The target was a CRISPR-associated protein from the Bacteroidota/Chlorobiota group.

Target sequence: MLINLSNHPSSTWSEHQLHAARCSFGEVIDIPFPEIEPEWDANQVEELAKIYLDKILAIAPENQAEPVVHLMGEYIFCFKLATMLKTNDIKVLVSTSRRQSVINNDGTKTIKFSFTRFREY

Starting minibinder sequence: SEQALRKFLEEYRILVIAFEAAYQQQMEELYEEAQGGMSPQEFEENARDIYDNLMPQFLDLLRPLLEDLAAN

All structures and binding changes described here were computed predictions, not measurements.

## Candidate 1: Glu10Asp + Ile17Thr

In the binder's first helix, Glu10 formed a salt bridge with target Lys86, and Ile17 lay against target Val94 and Tyr121. The candidate ranked about level with the parent, the starting design, which was retained. The shorter Asp10 lost the bridge, while Thr17 kept both contacts. The bridge therefore seemed dispensable, and threonine, branched like isoleucine, an adequate substitute.

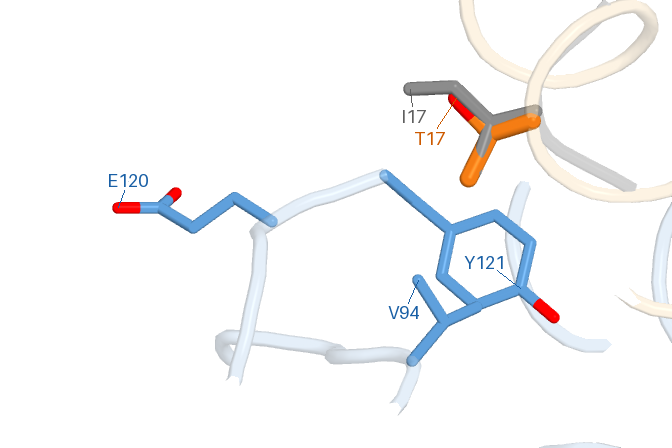
Ile17Thr near target Val94, Glu120 and Tyr121, with the old side chain gray, the new one orange and target residues blue. Only one of the repeated predictions is pictured each time, with dashes for its possible hydrogen bonds; only those that persist from model to model count as bonds in the text.

## Candidate 2: Ala21Glu + Glu28Phe

Binder Ala21 touched target Val94, while Glu28 hydrogen-bonded to target Ser97 and rested on Phe113. The predicted effect was strongly negative, and the pair was discarded. Both nonpolar contacts survived, but Phe28 could not form the hydrogen bond. Binder Gln24 also lost its bond to the target Ser95 backbone, and Gln25 left target Met72. Either the lost bonds or a charge beside the hydrophobic Val94 may have been costly.

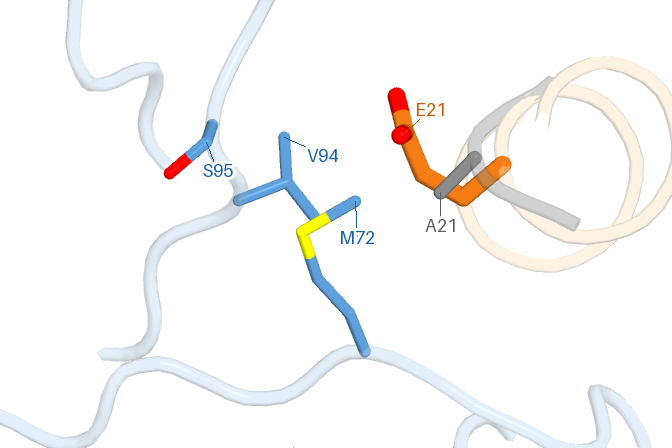
Ala21Glu with target Met72, Val94 and Ser95.

## Candidate 3: Ile14Thr + Ile17Phe

Binder Ile14 sat against Phe79, Thr83 and Lys86 on a target helix, and Ile17 against target Val94 and Tyr121. This candidate was a poorer predicted binder and was dropped. Thr14 touched Phe79 and Ala82 and hydrogen-bonded to Lys86. Phe17 lay on Glu120 and Tyr121, and neither it nor binder Ala21 reached Val94, suggesting that the ring fitted poorly.

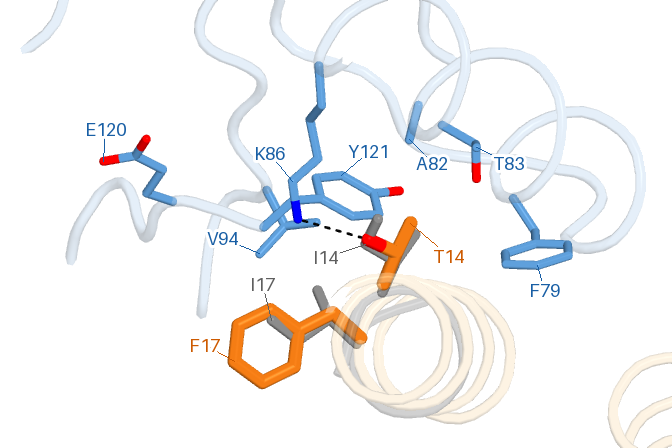
Ile14Thr + Ile17Phe with target Phe79, Lys86, Val94, Tyr121 and nearby residues.

## Candidate 4: Ile17Trp + Ala18Trp

Binder Ile17 contacted target Val94 and Tyr121, and its neighbor Ala18 faced target Tyr75 and Phe79. The candidate came out far behind in the prediction, so the parent stayed. No reliable binding arrangement emerged, leaving the new contacts unknown. Two adjacent tryptophans were probably too bulky for this closely packed surface.

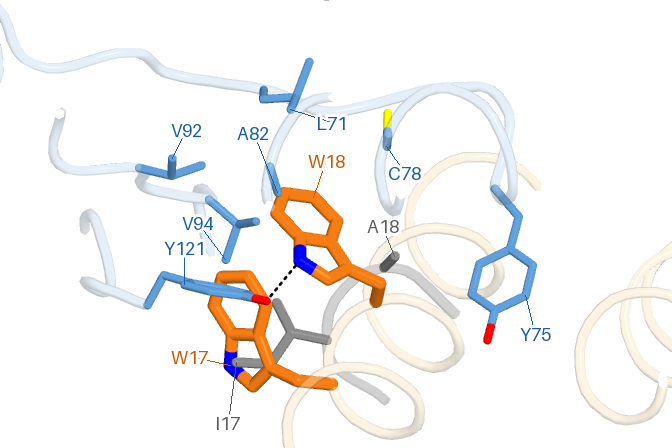
Ile17Trp + Ala18Trp with target Tyr75, Cys78, Val94, Tyr121 and nearby residues.

## Candidate 5: Ile14Gly + Gln57Val

Binder Ile14 covered target Phe79, Thr83 and Lys86, while Gln57, in the second helix, touched target Tyr75. The ranking was essentially unchanged, and neither mutation was kept. Gly14 only grazed the target, whereas Val57 contacted both Tyr75 and Ile76. Either the isoleucine mattered little or the added hydrophobic contact offset its loss.

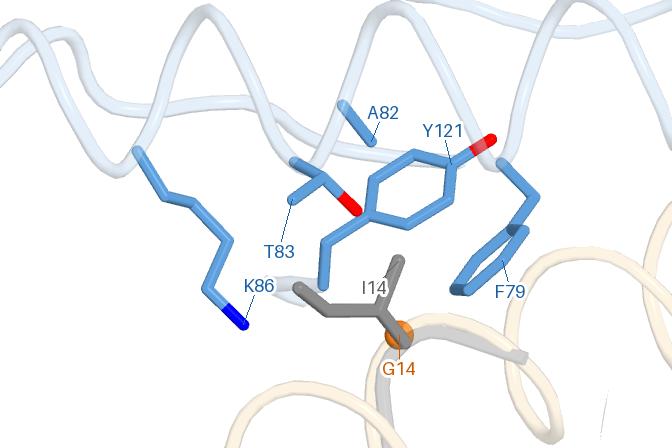
Ile14Gly with target Phe79, Ala82, Thr83, Lys86 and Tyr121.

## Candidate 6: Ile17Phe + Leu54Ala

Binder Ile17 met target Val94 and Tyr121, and Leu54 lay against target Tyr75, to which its backbone also hydrogen-bonded. The pair was expected to reduce affinity greatly and was rejected. Ala54 kept both interactions, but Phe17 again left Val94, settling on target Arg119, Glu120 and Tyr121. Binder Phe19 lost target Tyr75, and Gln25 exchanged target Met72 for His8. An oversized residue at 17 may have shifted the helix, although Ala54 could have contributed.

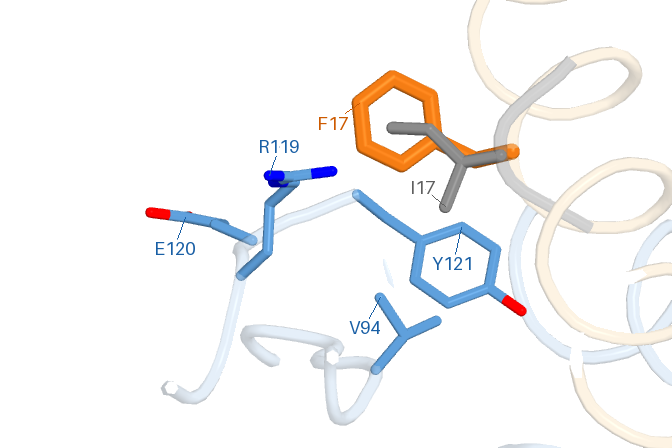
Ile17Phe with target Val94, Arg119, Glu120 and Tyr121.

## Candidate 7: Arg13Met + Glu28Asp

Binder Arg13 lay on target Tyr121 and hydrogen-bonded to the Glu120 backbone, close to the like-charged Lys86. Binder Glu28 engaged target Ser97 and Phe113. The candidate ranked worse and was set aside. Met13 made no lasting contact, and although Asp28 kept both partners, binder Gln24 lost its bond to target Ser95. The missing backbone bonds may have outweighed any relief of charge repulsion.

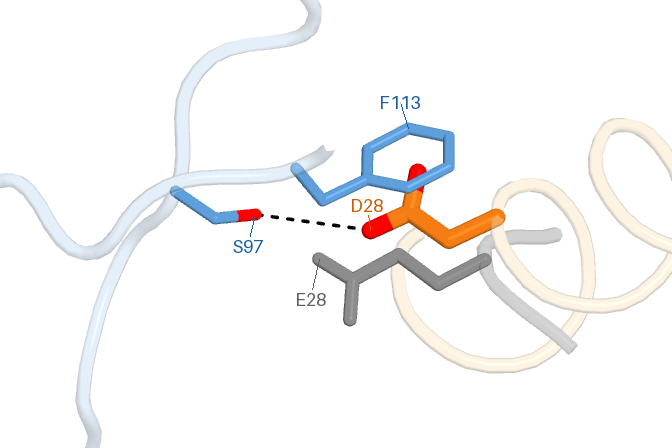
Glu28Asp with target Ser97 and Phe113.

## Candidate 8: Phe19Tyr + Leu54Gln

Binder Phe19 and Leu54 both contacted target Tyr75, the latter also through a backbone hydrogen bond. The predicted effect was neutral, and the parent was retained. Tyr19 and Gln54 preserved these interactions, plausibly because tyrosine kept the aromatic ring and the backbone bond needed no particular side chain. Elsewhere, binder Tyr31 lost its hydrogen bond to target Arg99.

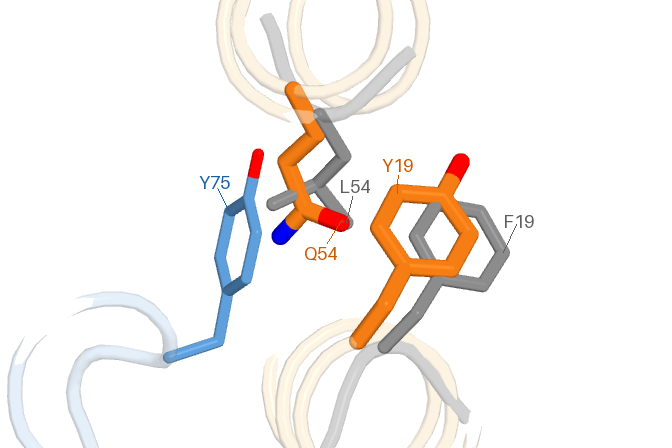
Phe19Tyr + Leu54Gln with target Tyr75.

## Candidate 9: Ile14Glu + Tyr31Asp

Binder Ile14 touched target Phe79, Thr83 and Lys86. Binder Tyr31 lay across target Arg99, Ile111 and Phe113 and hydrogen-bonded to the arginine. The candidate came out behind in the prediction and was not kept. Glu14 formed a salt bridge with Lys86 and Asp31 another with Arg99, but binder Gln35 lost its bond to the Ile111 backbone. The new bridges may not have repaid the cost of placing charges against nonpolar groups.

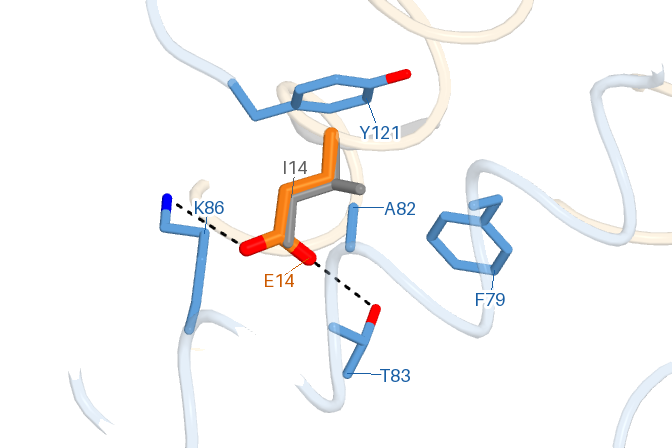
Ile14Glu with target Phe79, Ala82, Thr83, Lys86 and Tyr121.

## Candidate 10: Ala18Leu + Gln24Leu

Binder Ala18 faced target Tyr75 and Phe79, and Gln24 hydrogen-bonded to the target Ser95 backbone. The result was a much poorer predicted binder, which was discarded. Leu18 additionally reached target Cys78 and Tyr121, while Leu24 lost the bond and merely brushed Phe113. Binder Ala22 left Tyr75, and Gln25 left target Met72. Crowding at 18, the missing bond, or both could have been responsible.

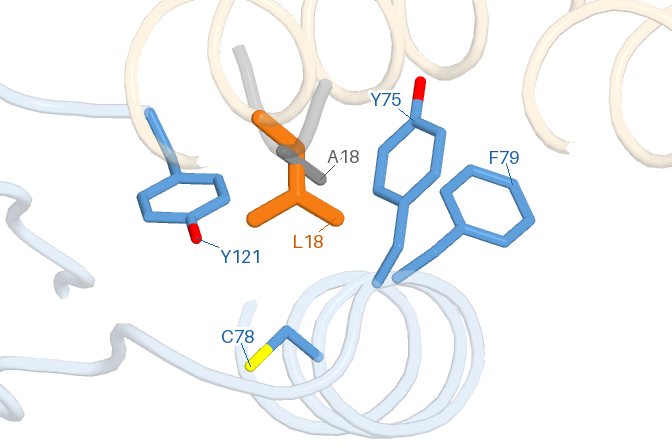
Ala18Leu with target Tyr75, Cys78, Phe79 and Tyr121.

## Candidate 11: Gln35Asn + Pro64Gly

Binder Gln35 hydrogen-bonded to the backbone of target Ile111, while Pro64, in the second helix, had no consistent target contact. The candidate ranked better and became the parent. Asn35 kept the bond and added contact with target Thr110, and Gly64 stayed off the interface. Binder Leu15 gained target Tyr75, and Ala18 gained Cys78. The shorter amide may have fitted the strand more closely, or removing proline may have let the helices settle differently.

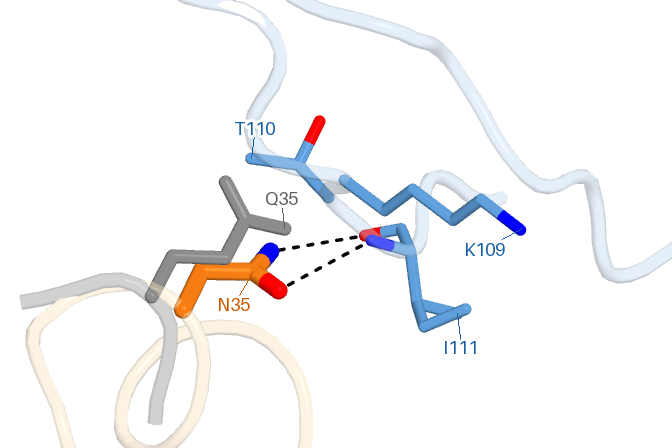
Gln35Asn with target Lys109, Thr110 and Ile111.

## Candidate 12: Ile17Thr + Phe58Arg

Binder Ile17 rested on target Val94 and Tyr121, and Phe58 touched target Tyr75 and hydrogen-bonded to it through the backbone. The predicted effect was positive, and both mutations were carried into a new parent. Thr17 kept its partners, and Arg58 lay against Tyr75, whose backbone bonding moved from binder positions 54 and 58 to Leu15. Arginine can pair favorably with an aromatic ring, which may have helped, although neither mutation was tested alone.

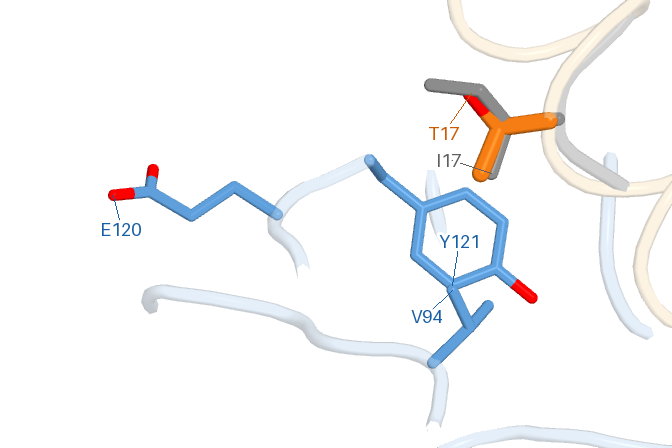
Ile17Thr with target Val94, Glu120 and Tyr121.

## Candidate 13: Glu10Asp + Thr17Ile

In the new parent, binder Glu10 only skimmed target Lys86, and Thr17 contacted target Val94 and Tyr121. The candidate came out even in the prediction, leaving the parent in place. Asp10 made no persistent contact, and Ile17 met the same partners as threonine. The two residues again appeared interchangeable at 17, pointing indirectly to Arg58 as the source of the preceding gain.

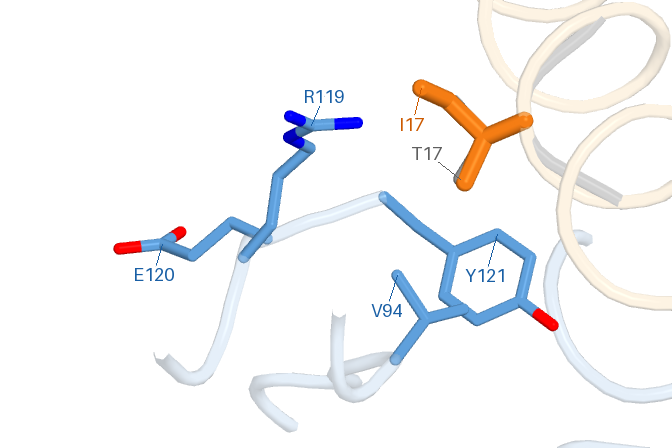
Thr17Ile with target Val94, Arg119, Glu120 and Tyr121.

## Candidate 14: Glu11Trp + Arg13Gln

Binder Glu11 lightly touched target Phe79 and Thr83, while Arg13 lay on target Tyr121 and now hydrogen-bonded to its backbone. No clear change in affinity was expected, and the pair was not adopted. Trp11 rested on Thr83, and Gln13 kept both interactions with Tyr121. A hydrogen-bonding side chain at 13 seemed sufficient, with or without positive charge.

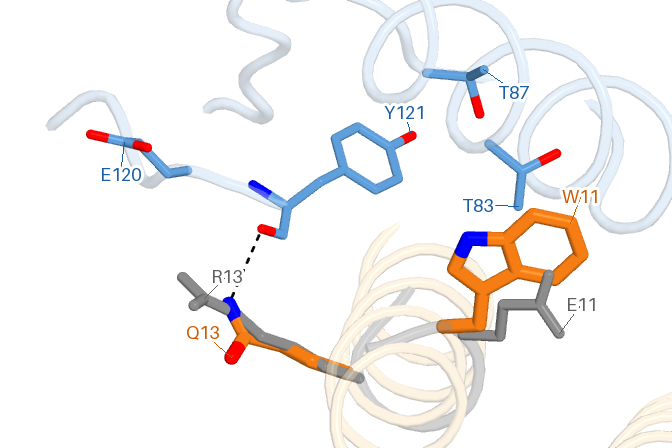
Glu11Trp + Arg13Gln with target Thr83, Thr87, Glu120 and Tyr121.

## Candidate 15: Phe19Met + Arg58Ile

Binder Phe19 and Arg58 both lay against target Tyr75. The candidate ranked far worse and was dropped. Met19 scarcely reached the tyrosine. Ile58 still touched it, and its backbone bonding reverted from binder Leu15 to positions 54 and 58. Binder Leu61 lost target Tyr75 and Ile76. Removing both flat groups, the ring and the guanidinium, probably loosened the enclosure of Tyr75.

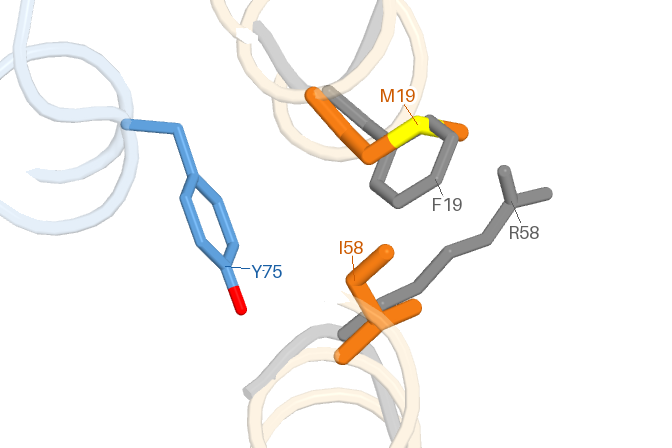
Phe19Met + Arg58Ile with target Tyr75.

## Candidate 16: Phe19Leu + Gln24Phe

Binder Phe19 contacted target Tyr75, and Gln24 bonded to the target Ser95 backbone. The predicted effect was markedly negative, so the parent stood. Leu19 still touched Tyr75, but Phe24 found no stable partner, and binder Leu15 lost its backbone bond to the tyrosine. Losing the ring at 19 or the amide at 24 could each explain this, since both kinds of change had accompanied large setbacks before.

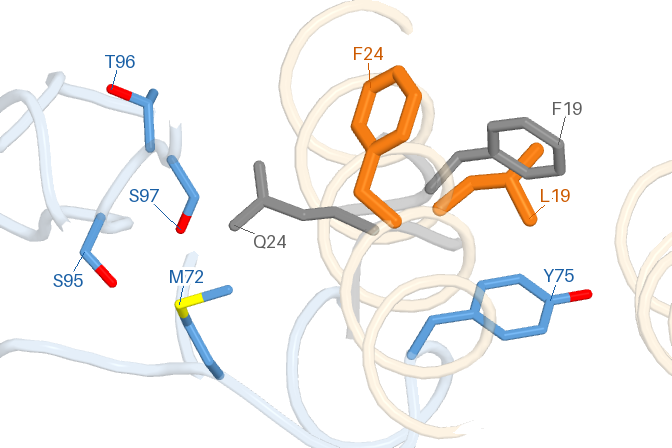
Phe19Leu + Gln24Phe with target Met72, Tyr75, Ser95, Thr96 and Ser97.

## What the predictions favored

Candidate 12 was the best design overall, carrying Ile17Thr + Gln35Asn + Phe58Arg + Pro64Gly. It ranked better than the starting design and had a confidently predicted interface.

Final sequence: SEQALRKFLEEYRILVTAFEAAYQQQMEELYEEANGGMSPQEFEENARDIYDNLMPQRLDLLRGLLEDLAAN

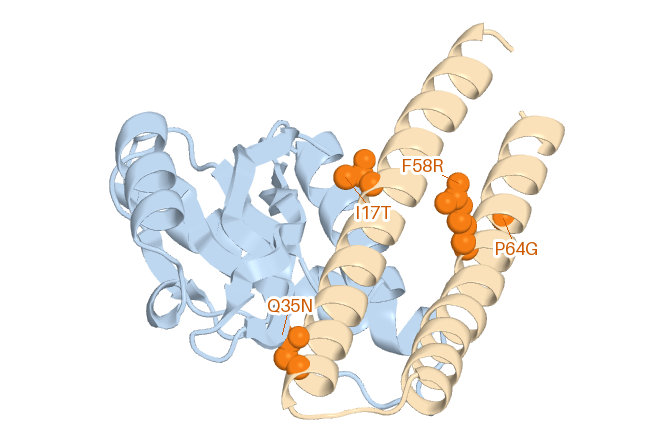
The final complex, with the target pale blue, the binder pale orange and side chains that differ from the start as orange spheres.

Because mutations came in pairs, the preferences at individual positions remained inferences. Around target Tyr75 and Phe79, the predictions favored an enclosure built from both binder helices, with an aromatic ring at 19, arginine at 58 and leucines at 15 and 61. Close approach to target Tyr75 and Val94 appeared to need alanines at 18 and 21 and a compact, branched threonine or isoleucine at 17.

Along the target's strands, the favored binder had Gln24 bonding to Ser95, Glu28 to Ser97, Tyr31 to Arg99 and Asn35 to Ile111, with Gln25 against Met72. Near target Tyr121, binder position 13 accepted arginine or glutamine. Positions 10, 11, 54 and 57 tolerated some substitution.

The predictions argued against aromatic residues at binder position 17, larger side chains at 18 or 21, nonaromatic residues at 19 and hydrophobic replacements for Gln24. They also gave no support for trading the packing at 14 and 31 for salt bridges.